# Mutating an antibody Fv against a head-tail adaptor protein

The starting design is an antibody Fv modelled against a helix and neighbouring strands of a head-tail adaptor protein from Xanthomonadales. All structures and outcomes here are model predictions, untested by experiment.

Target: MLDPAFTDMDDSLFEVFGVDGTVQRGLDVAVPVRLIIDEGVARLGDHGQKIGQVTVASFKVPQWRPKVGDLVTIDGVARKVDDVDSDDGYVARVVLLG

Starting design: VH: EVQLQESGPGLAKPSQTLSLTCSVTGSSITSDVRNWIRKFPGNKLEYMGYIYYGGRTYYNPSLKSQISITRDTSKNHYYLQLNSVTTEDTATYYCARISFGTFDMDVWGTGTTVTVSS VL: DIVLTQSPASLPVSLGQRATISCRASKSVTRSSTNQLHWYQQKPGQPPKPLIYLGSNLASGVPARFSGSGSGTDFTLNIHPVEEEDAATYYCQHTYQLPLTFGGGTKLEIK

Predicted complex (target, then binder):
């Protein structure tokens, strides 16, 4: 049961900041999605030290709830979902491989 | 009648952490995307990042792990923290709102200048 | 990052004449028919002020002598006729993808 005030804000945010792509699960037909891409997110080790950088994609959950293994394609470049970092029912953030 | 006002220390030394506050009146900070932008002495503008409802943030990769944006919804304030500053962080810092209807930054604070100097 | 290149960097112009400012993007900032490119005016000691949004729409309170045009990678701000109050620095900015970026600015001077 999602509050339409927040889903309307999410639609607006993704319209302003989002990019168009597709997502495919297994052998299903790829579907269009609007994603917010956050590159260069610091990956921290057990002691808070920076050990690398990752790309994070945000999904509007009502449009598509991502899972590990989903294939995300943006501008012809396909990347798999490696981890679901968070999911609050409105927005899910995932780590993309590569 | 939305108004934004930055406040900060004016002067900082290299290696210190810079802390700035944006005070917001006329709207709840949870109803919009709250942004930080800075203008360098050469008049170049740099988008730093945002905070959004639920505490979701975005940080420009150019700032790496230096930047943190937080908020206090009870005070209707949001904050910028920039760690390990250098003289290259000397700038005028602005908070701004993005309009969802027009996609531009339609309301800006007046700006606060921070000089980082030994 | 999408690079926005403004030209000229400095633009002296006589009162009553036309000022033309260019913004070129390193990648298209047009999604479908929506131009996610905006213009701001900044006078000394003031924050940037909204001028043109989504390529060609006047922000509230902006006089009709300002106009914006273009699509894709090439955008133009026109001021005609130029008045004394138009002396300012003008910035383009996109909201096509993160990070948002600004052009380097064009300083309009009345000669």
């Amino acid at each position: 049961m999602l509050d339409p005030a927040f889903t309307d804000m999410d639609d607006s945010l993704f319209e302003v900041f989002g990019v168009d792509g597709t997502v495919q699960r297994g052998l299903d037909v790829a579907v269009p999605v609007r994603l917010i891409i956050d590159e260069g997110v610091a990956r921290l080790g057990d002691h808070g030290q920076k050990i690398g950088q990752v790309t994070v994609a945000s999904f509007k959950v009502p449009q598509w709830r991502p899972k590990v293994g989903d294939l995300v394609t943006i501008d012809g470049v396909a990347r798999k979902v490696d981890d679901v970092d968070s999911d609050d029912g409105y927005v899910a953030r995932v780590v993309l491989l590569g | 009648e939305v108004q934004l006002q930055e406040s900060g220390p004016g002067l900082a030394k290299p290696s210190q952490t810079l802390s700035l506050t944006c005070s917001v009146t006329g709207s709840s900070i949870t109803s919009d995307v709250r942004n930080w932008i800075r203008k360098f002495p050469g008049n170049k503008l740099e988008y730093m990042g945002y905070i959004y409802y639920g505490g979701r943030t975005y940080y420009n990769p150019s700032l790496k792990s230096q930047i943190s944006i937080t908020r206090d919804t009870s005070k209707n304030h949001y904050y910028l923290q920039l760690n390990s500053v250098t003289t290259e962080d000397t700038a005028t810092y602005y908070c701004a709102r993005i309009s969802f209807g027009t996609f531009d930054m339609d309301v800006w604070g007046t700006g606060t200048t921070v000089t980082v100097s030994s | 990052d999408i690079v926005l290149t403004q030209s000229p960097a400095s633009l002296p112009v006589s009162l009553g004449q036309r000022a033309t400012i260019s913004c070129r993007a390193s990648k298209s900032v047009t999604r479908s028919s929506t131009n996610q490119l905006h213009w701001y005016q900044q006078k000394p000691g003031q924050p940037p002020k909204p001028l043109i949004y989504l390529g060609s729409n006047l922000a509230s309170g902006v006089p009709a002598r300002f106009s914006g045009s273009g699509s894709g990678t090439d955008f133009t701000l026109n001021i005609h006729p130029v008045e004394e109050e138009d002396a300012a620095t003008y910035y383009c900015q996109h909201t096509y993808q993160l990070p948002l970026t600004f052009g380097g600015g064009t300083k309009l001077e009345i000669k």

HC and LC mark heavy- and light-chain residues, numbered sequentially along each chain; unmarked residues belong to the target. The heavy-chain loops cover the helical stretch from F6 to F17, with HC Y50, HC I98, LC L98 and LC L100 among the residues surrounding F17. Each trial is compared with the parent sequence, the best design so far.

## Trial 1: HC Y53F + HC R56A

HC Y53 lies against F6, M9 and D10, hydrogen-bonding to D10, while HC R56 salt-bridges D88 and touches V91. The variant is predicted to be far less able to bind. It has no reliable pose, possibly because both polar links to the aspartates are removed.

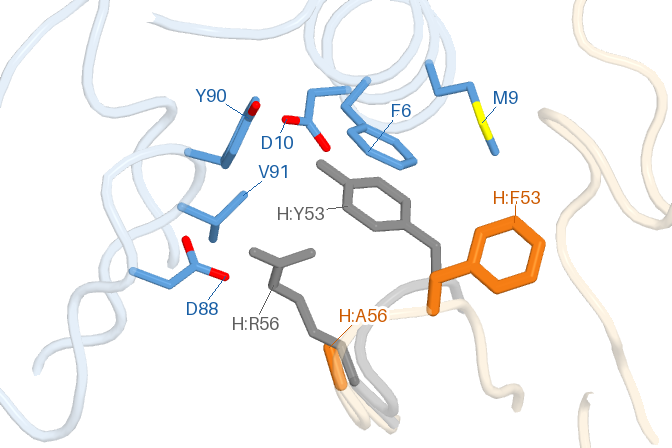
HC Y53F + HC R56A on the parent pose near F6, M9, D10, D88 and V91, with old side chains gray, new ones orange and target residues blue. The close-ups each come from a single predicted structure, whose polar contacts are dashed; only those that persist from model to model count as bonds in the text.

## Trial 2: HC F100W + LC L98R

HC F100 rests on S12, and LC L98 on F17. In the model, the change seems to hurt badly. No dependable structure emerges to show whether the larger ring or the new charge is responsible.

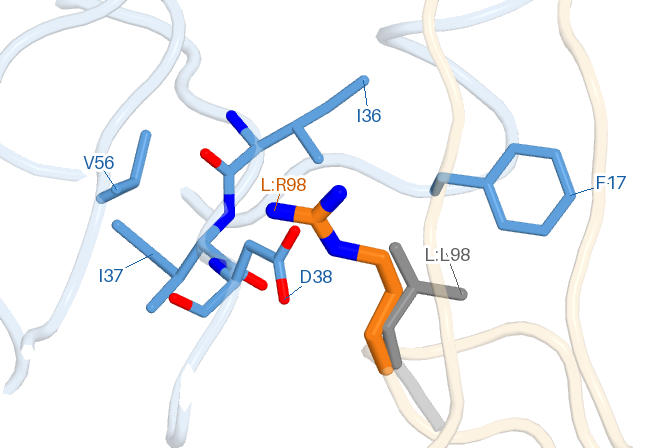
LC L98R on the parent pose, near F17, I36 and D38.

## Trial 3: HC F100W + LC R31N

HC F100 touches S12. LC R31 bonds to the G18 backbone and salt-bridges D20, but lies against the similarly charged R34. The predicted binding call is much weakened, and the placement is uncertain. Two setbacks sharing HC F100W suggest that tryptophan fits poorly against the helix.

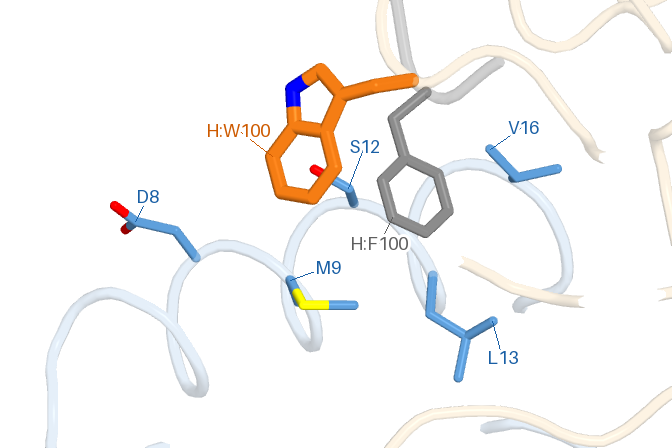
HC F100W on the parent pose, near M9, S12 and V16.

## Trial 4: HC G54R + LC L98R

HC G54 has no steady contact, and LC L98 touches F17. Computed affinity turns out higher, and this variant becomes the parent sequence.

HC R54 reaches F6 and Y90 and salt-bridges D88. LC R98 keeps the F17 contact and pairs with D38, despite nearby R93. Arginine's long stem and charged tip may suit these patches, where aromatic and acidic residues sit together, though neither mutation is tested alone.

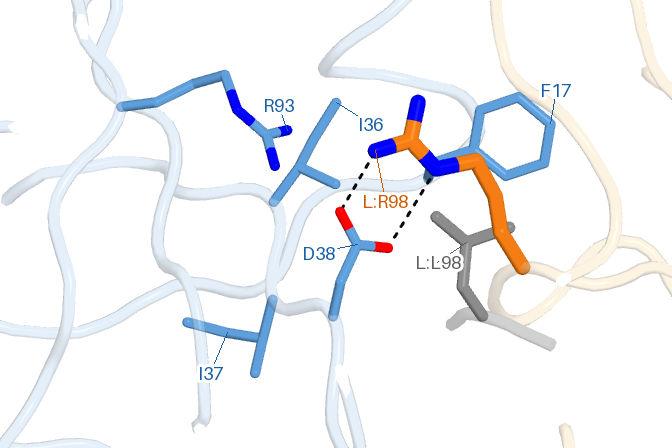
LC L98R beside F17, D38 and R93.

## Trial 5: LC R98W + LC L100M

Both old residues touch F17, and LC R98 also pairs with D38. With these mutations, affinity is expected to fall sharply. The model cannot place the variant reliably; losing the salt bridge or crowding F17 could be the cause.

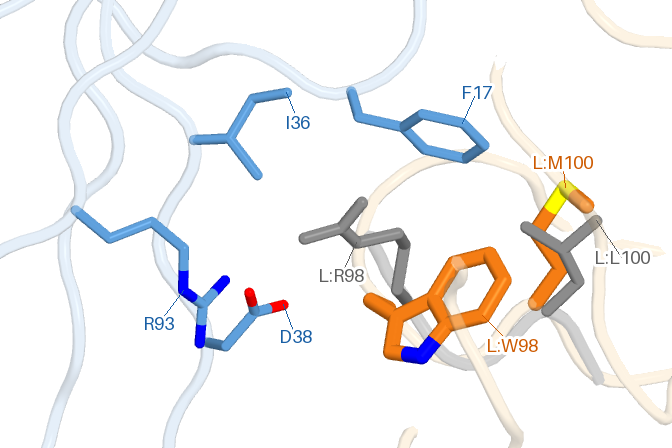
LC R98W + LC L100M on the parent pose, around F17 and D38.

## Trial 6: HC Y53F + LC Y96E

HC Y53 contacts F6 and M9 and bonds to D10, while LC Y96 only grazes V16 and F17. The pair is predicted to leave the Fv much less able to bind. The pose is unresolved, but the missing hydroxyl and an added negative charge near an acidic target are both plausible costs.

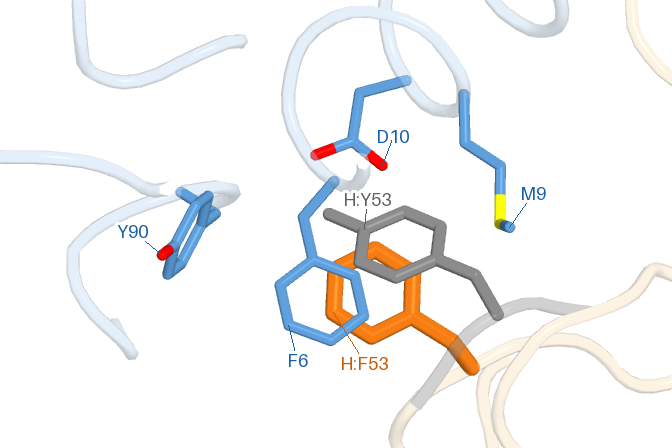
HC Y53F beside F6, M9 and D10.

## Trial 7: HC F103M + LC L100T

HC F103 sits against E15 and V16, and LC L100 against F17. The change seems to do little to predicted binding, so the parent sequence stays. HC M103 keeps both contacts, while LC T100 loses steady contact. Neither original side chain appears essential.

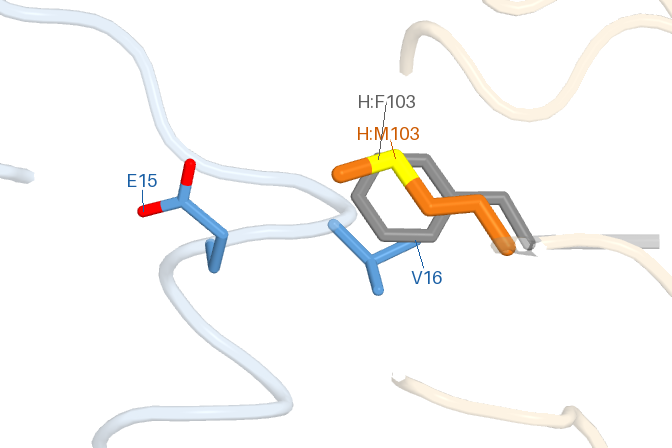
HC F103M beside E15 and V16.

## Trial 8: HC F100L + LC R31Y

In this parent, HC F100 covers S12 and V16, and LC R31 bonds to the G18 backbone and touches V19. The model calls binding greatly weakened. Without a trustworthy pose, poorer packing against the helix is only a guess.

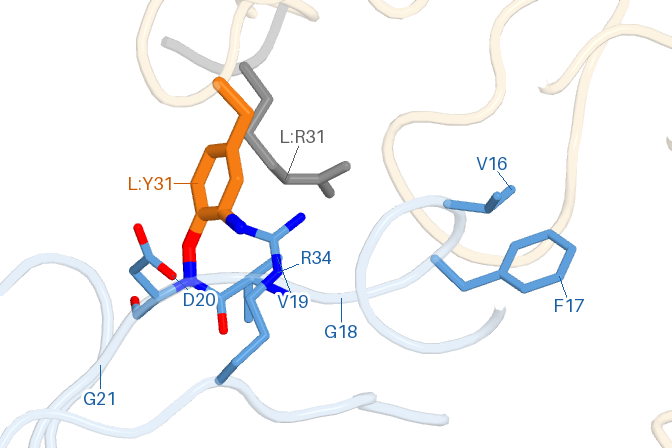
LC R31Y near G18, V19, D20 and R34.

## Trial 9: HC R56K + LC R98Y

HC R56 pairs with D10 and D88, and LC R98 with D38 beside F17. Predicted affinity turns out far lower, and the variant has no clear placement. Tyrosine cannot form the salt bridge, and lysine may bridge two acids less well than arginine.

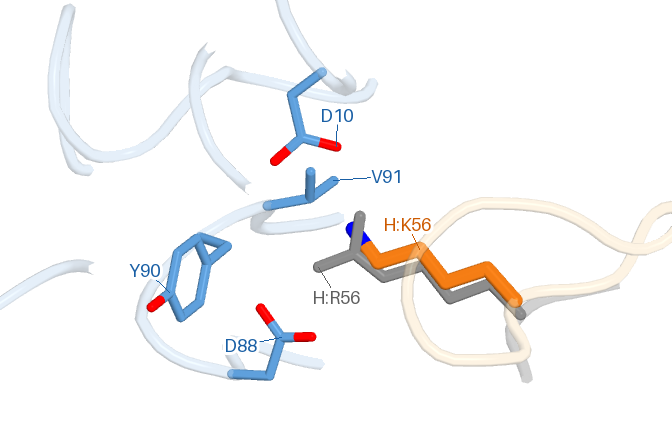
HC R56K on the parent pose, near D10, D88 and V91.

## Trial 10: HC Y52V + LC R31H

HC Y52 contacts M9 and L13 and bonds to the M9 backbone; LC R31 meets G18 and V19. Affinity will probably decrease, according to the model. LC H31 preserves the G18 backbone bond, but HC V52 merely brushes L13, and HC R56 loses D88. Removing the tyrosine looks the likelier cause.

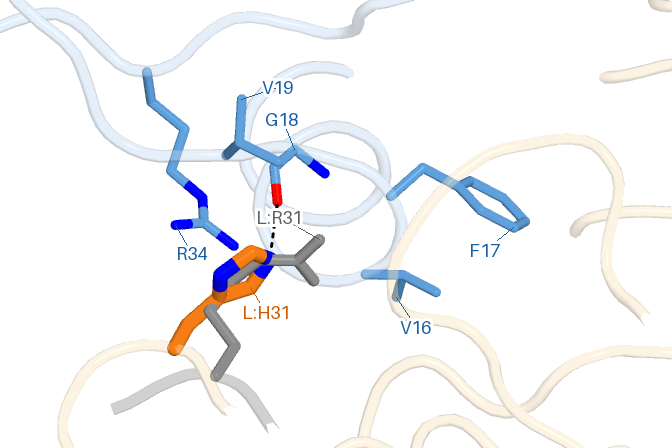
LC R31H beside G18, V19 and R34.

## Trial 11: LC R31N + LC T95I

LC R31 contacts G18 and V19 close to R34, and LC T95 scarcely reaches V16 and F17. The variant is predicted to be far better able to bind and becomes the parent sequence.

LC N31 lies against V19 and D20, hydrogen-bonding to the D20 backbone and to D75. LC I95 packs against V16 and F17. Fuller hydrophobic contact, new hydrogen bonds and relief of repulsion from R34 may all contribute. LC R31N also appears in trial 3, showing how a paired result can obscure one mutation's effect.

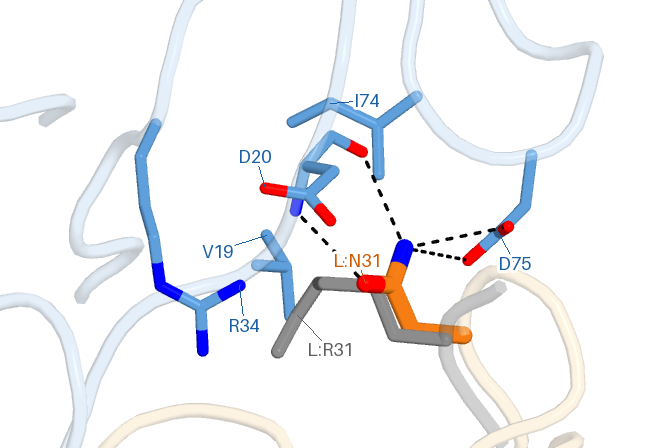
LC R31N near V19, D20, R34 and D75, with the old binder laid onto the new pose.

## Trial 12: HC R56K + LC Y96N

HC R56 contacts D88 and V91, while LC Y96 now rests on V19 and bonds to D75. The change seems to hurt predicted binding. The Fv docks differently, with HC K56 at V19 and D75 and LC N96 skimming S12 and V16. The old residues may help fix its orientation.

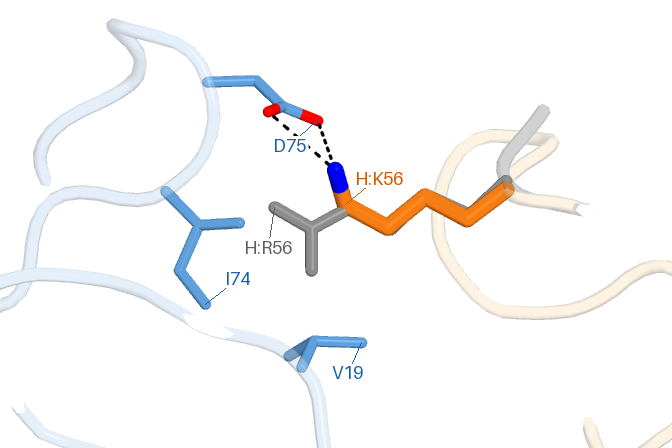
HC R56K near V19, I74 and D75, with the old binder laid onto the new pose.

## Trial 13: HC Y58D + LC Y96F

HC Y58 lightly touches D38, and LC Y96 engages V19 and D75. Binding is called much weaker by the model. The pose shifts, HC D58 makes no steady contact, and LC F96 only grazes V16. Phenylalanine cannot keep the D75 bond, and D38 may repel the new aspartate.

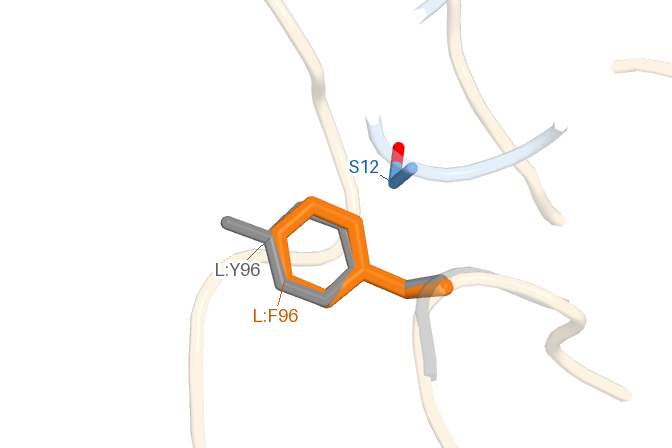
LC Y96F near S12, with the old binder laid onto the new pose.

## Trial 14: HC Y53L + LC N31R

HC Y53 bonds to D10, and LC N31 to D75 and the D20 backbone. Computed affinity comes out far lower. In a shifted pose, HC L53 keeps F6 and M9 but loses D10, while LC R31 bonds to the V16 and G18 backbones, again near R34. Losing the earlier bonds and restoring the repulsion probably both matter.

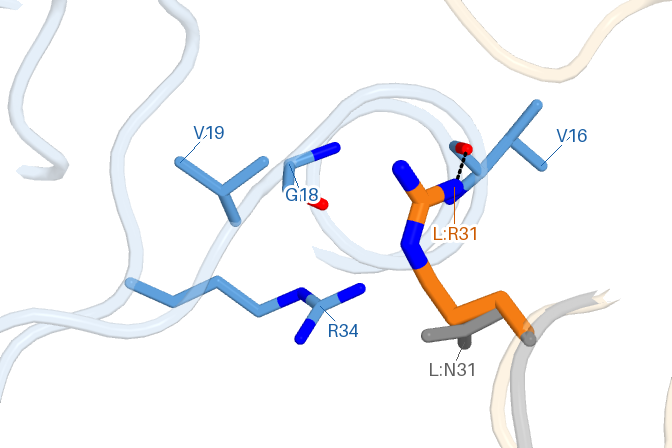
LC N31R near V16, G18 and R34, with the old binder laid onto the new pose.

## Trial 15: HC Y52D + HC R54K

HC Y52 covers M9 and L13, and HC R54 contacts F6, Y90 and D88. With this pair, affinity is expected to drop steeply. HC K54 retains all those partners, whereas HC D52 hardly reaches L13, which again points to the lost tyrosine.

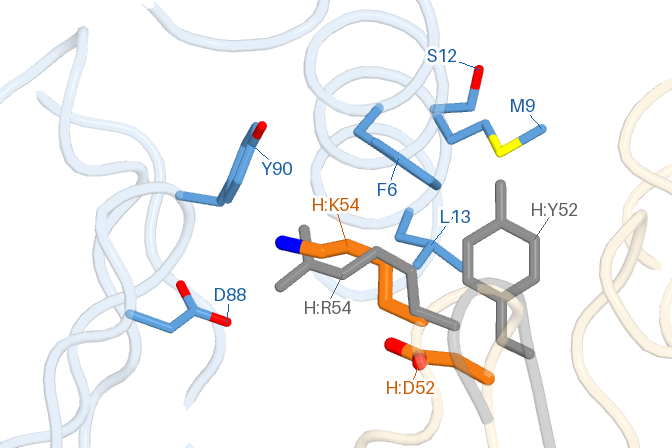
HC Y52D + HC R54K among F6, M9, L13, D88 and Y90.

## Trial 16: HC F103V + LC Q97N

HC F103 touches E15 and V16, and LC Q97 touches I37 and E39. The variant is predicted to bind better and becomes the parent sequence.

HC V103 keeps only V16 and LC N97 only I37, while LC N31 and LC Y96 gain packing against D75. Smaller side chains may let the light chain settle closer, though the contacts do not clearly explain the gain.

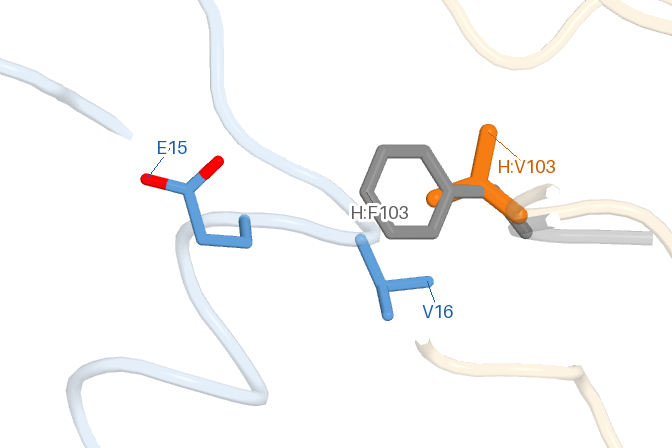
HC F103V beside E15 and V16.

## Trial 17: HC F100S + LC R98Y

HC F100 covers S12 and V16. LC R98 contacts F17 and I36, salt-bridges D38, and forms backbone bonds with I37 and E39. The change appears very damaging to modelled binding. No reliable pose remains, plausibly because both helix packing and the salt bridge are lost.

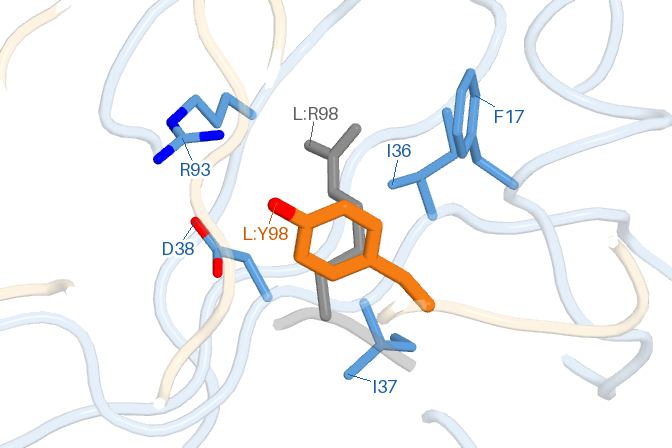
LC R98Y near F17, I36, I37 and D38.

## Trial 18: HC Y58N + LC Y96K

HC Y58 rests against D38, and LC Y96 covers V19 and D75, bonding to the latter. The predicted binding call is far weaker than for the parent sequence. Yet HC N58 hydrogen-bonds D38, and LC K96 keeps V19 and salt-bridges D75. These contacts do not explain the loss; perhaps the new polar links cannot replace broad aromatic surfaces.

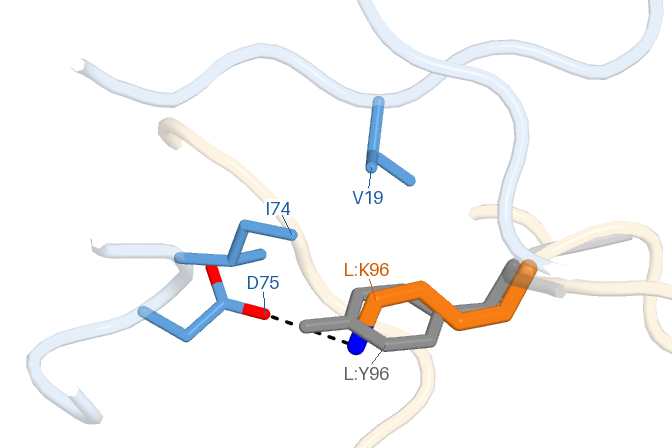
LC Y96K beside V19, I74 and D75.

## The resulting design and the target's preferences

The best design comes from trial 16. It carries HC G54R + HC F103V + LC R31N + LC T95I + LC Q97N + LC L98R and is predicted to bind far better than the start, through a confidently modelled interface.

Final design: VH: EVQLQESGPGLAKPSQTLSLTCSVTGSSITSDVRNWIRKFPGNKLEYMGYIYYRGRTYYNPSLKSQISITRDTSKNHYYLQLNSVTTEDTATYYCARISFGTVDMDVWGTGTTVTVSS VL: DIVLTQSPASLPVSLGQRATISCRASKSVTNSSTNQLHWYQQKPGQPPKPLIYLGSNLASGVPARFSGSGSGTDFTLNIHPVEEEDAATYYCQHIYNRPLTFGGGTKLEIK

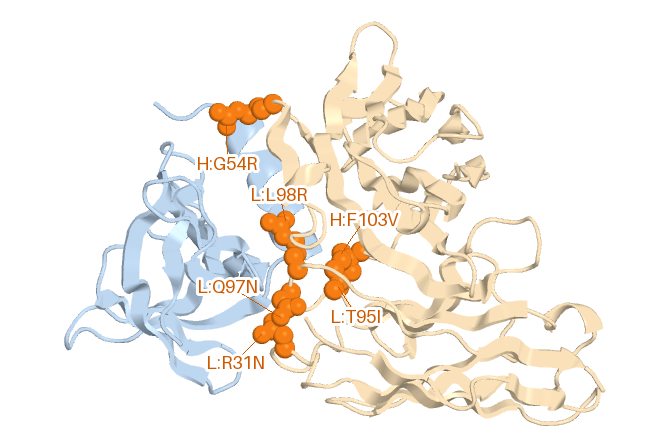
The final complex, with the target pale blue, the binder pale orange and mutated side chains as orange spheres.

The predictions favor aromatic cover along the helix from HC Y52, HC Y53 and HC F100, with a hydroxyl available for D10. Around V16 and F17 they favor hydrophobic side chains such as HC I98 and LC I95, while HC position 103 can be smaller than phenylalanine.

Beyond the helix, they favor arginine at HC 54 and HC 56 near D88, and at LC 98 between F17 and D38. Near V19 and D75, they prefer neutral hydrogen-bonding residues, LC N31 and LC Y96.

They argue against replacing the tyrosines at HC 52, HC 53, HC 58 and LC 96, resizing HC F100, putting an aromatic ring at LC 98, or placing positive charge beside R34. Because every trial pairs two mutations, each of these single-position preferences remains an inference.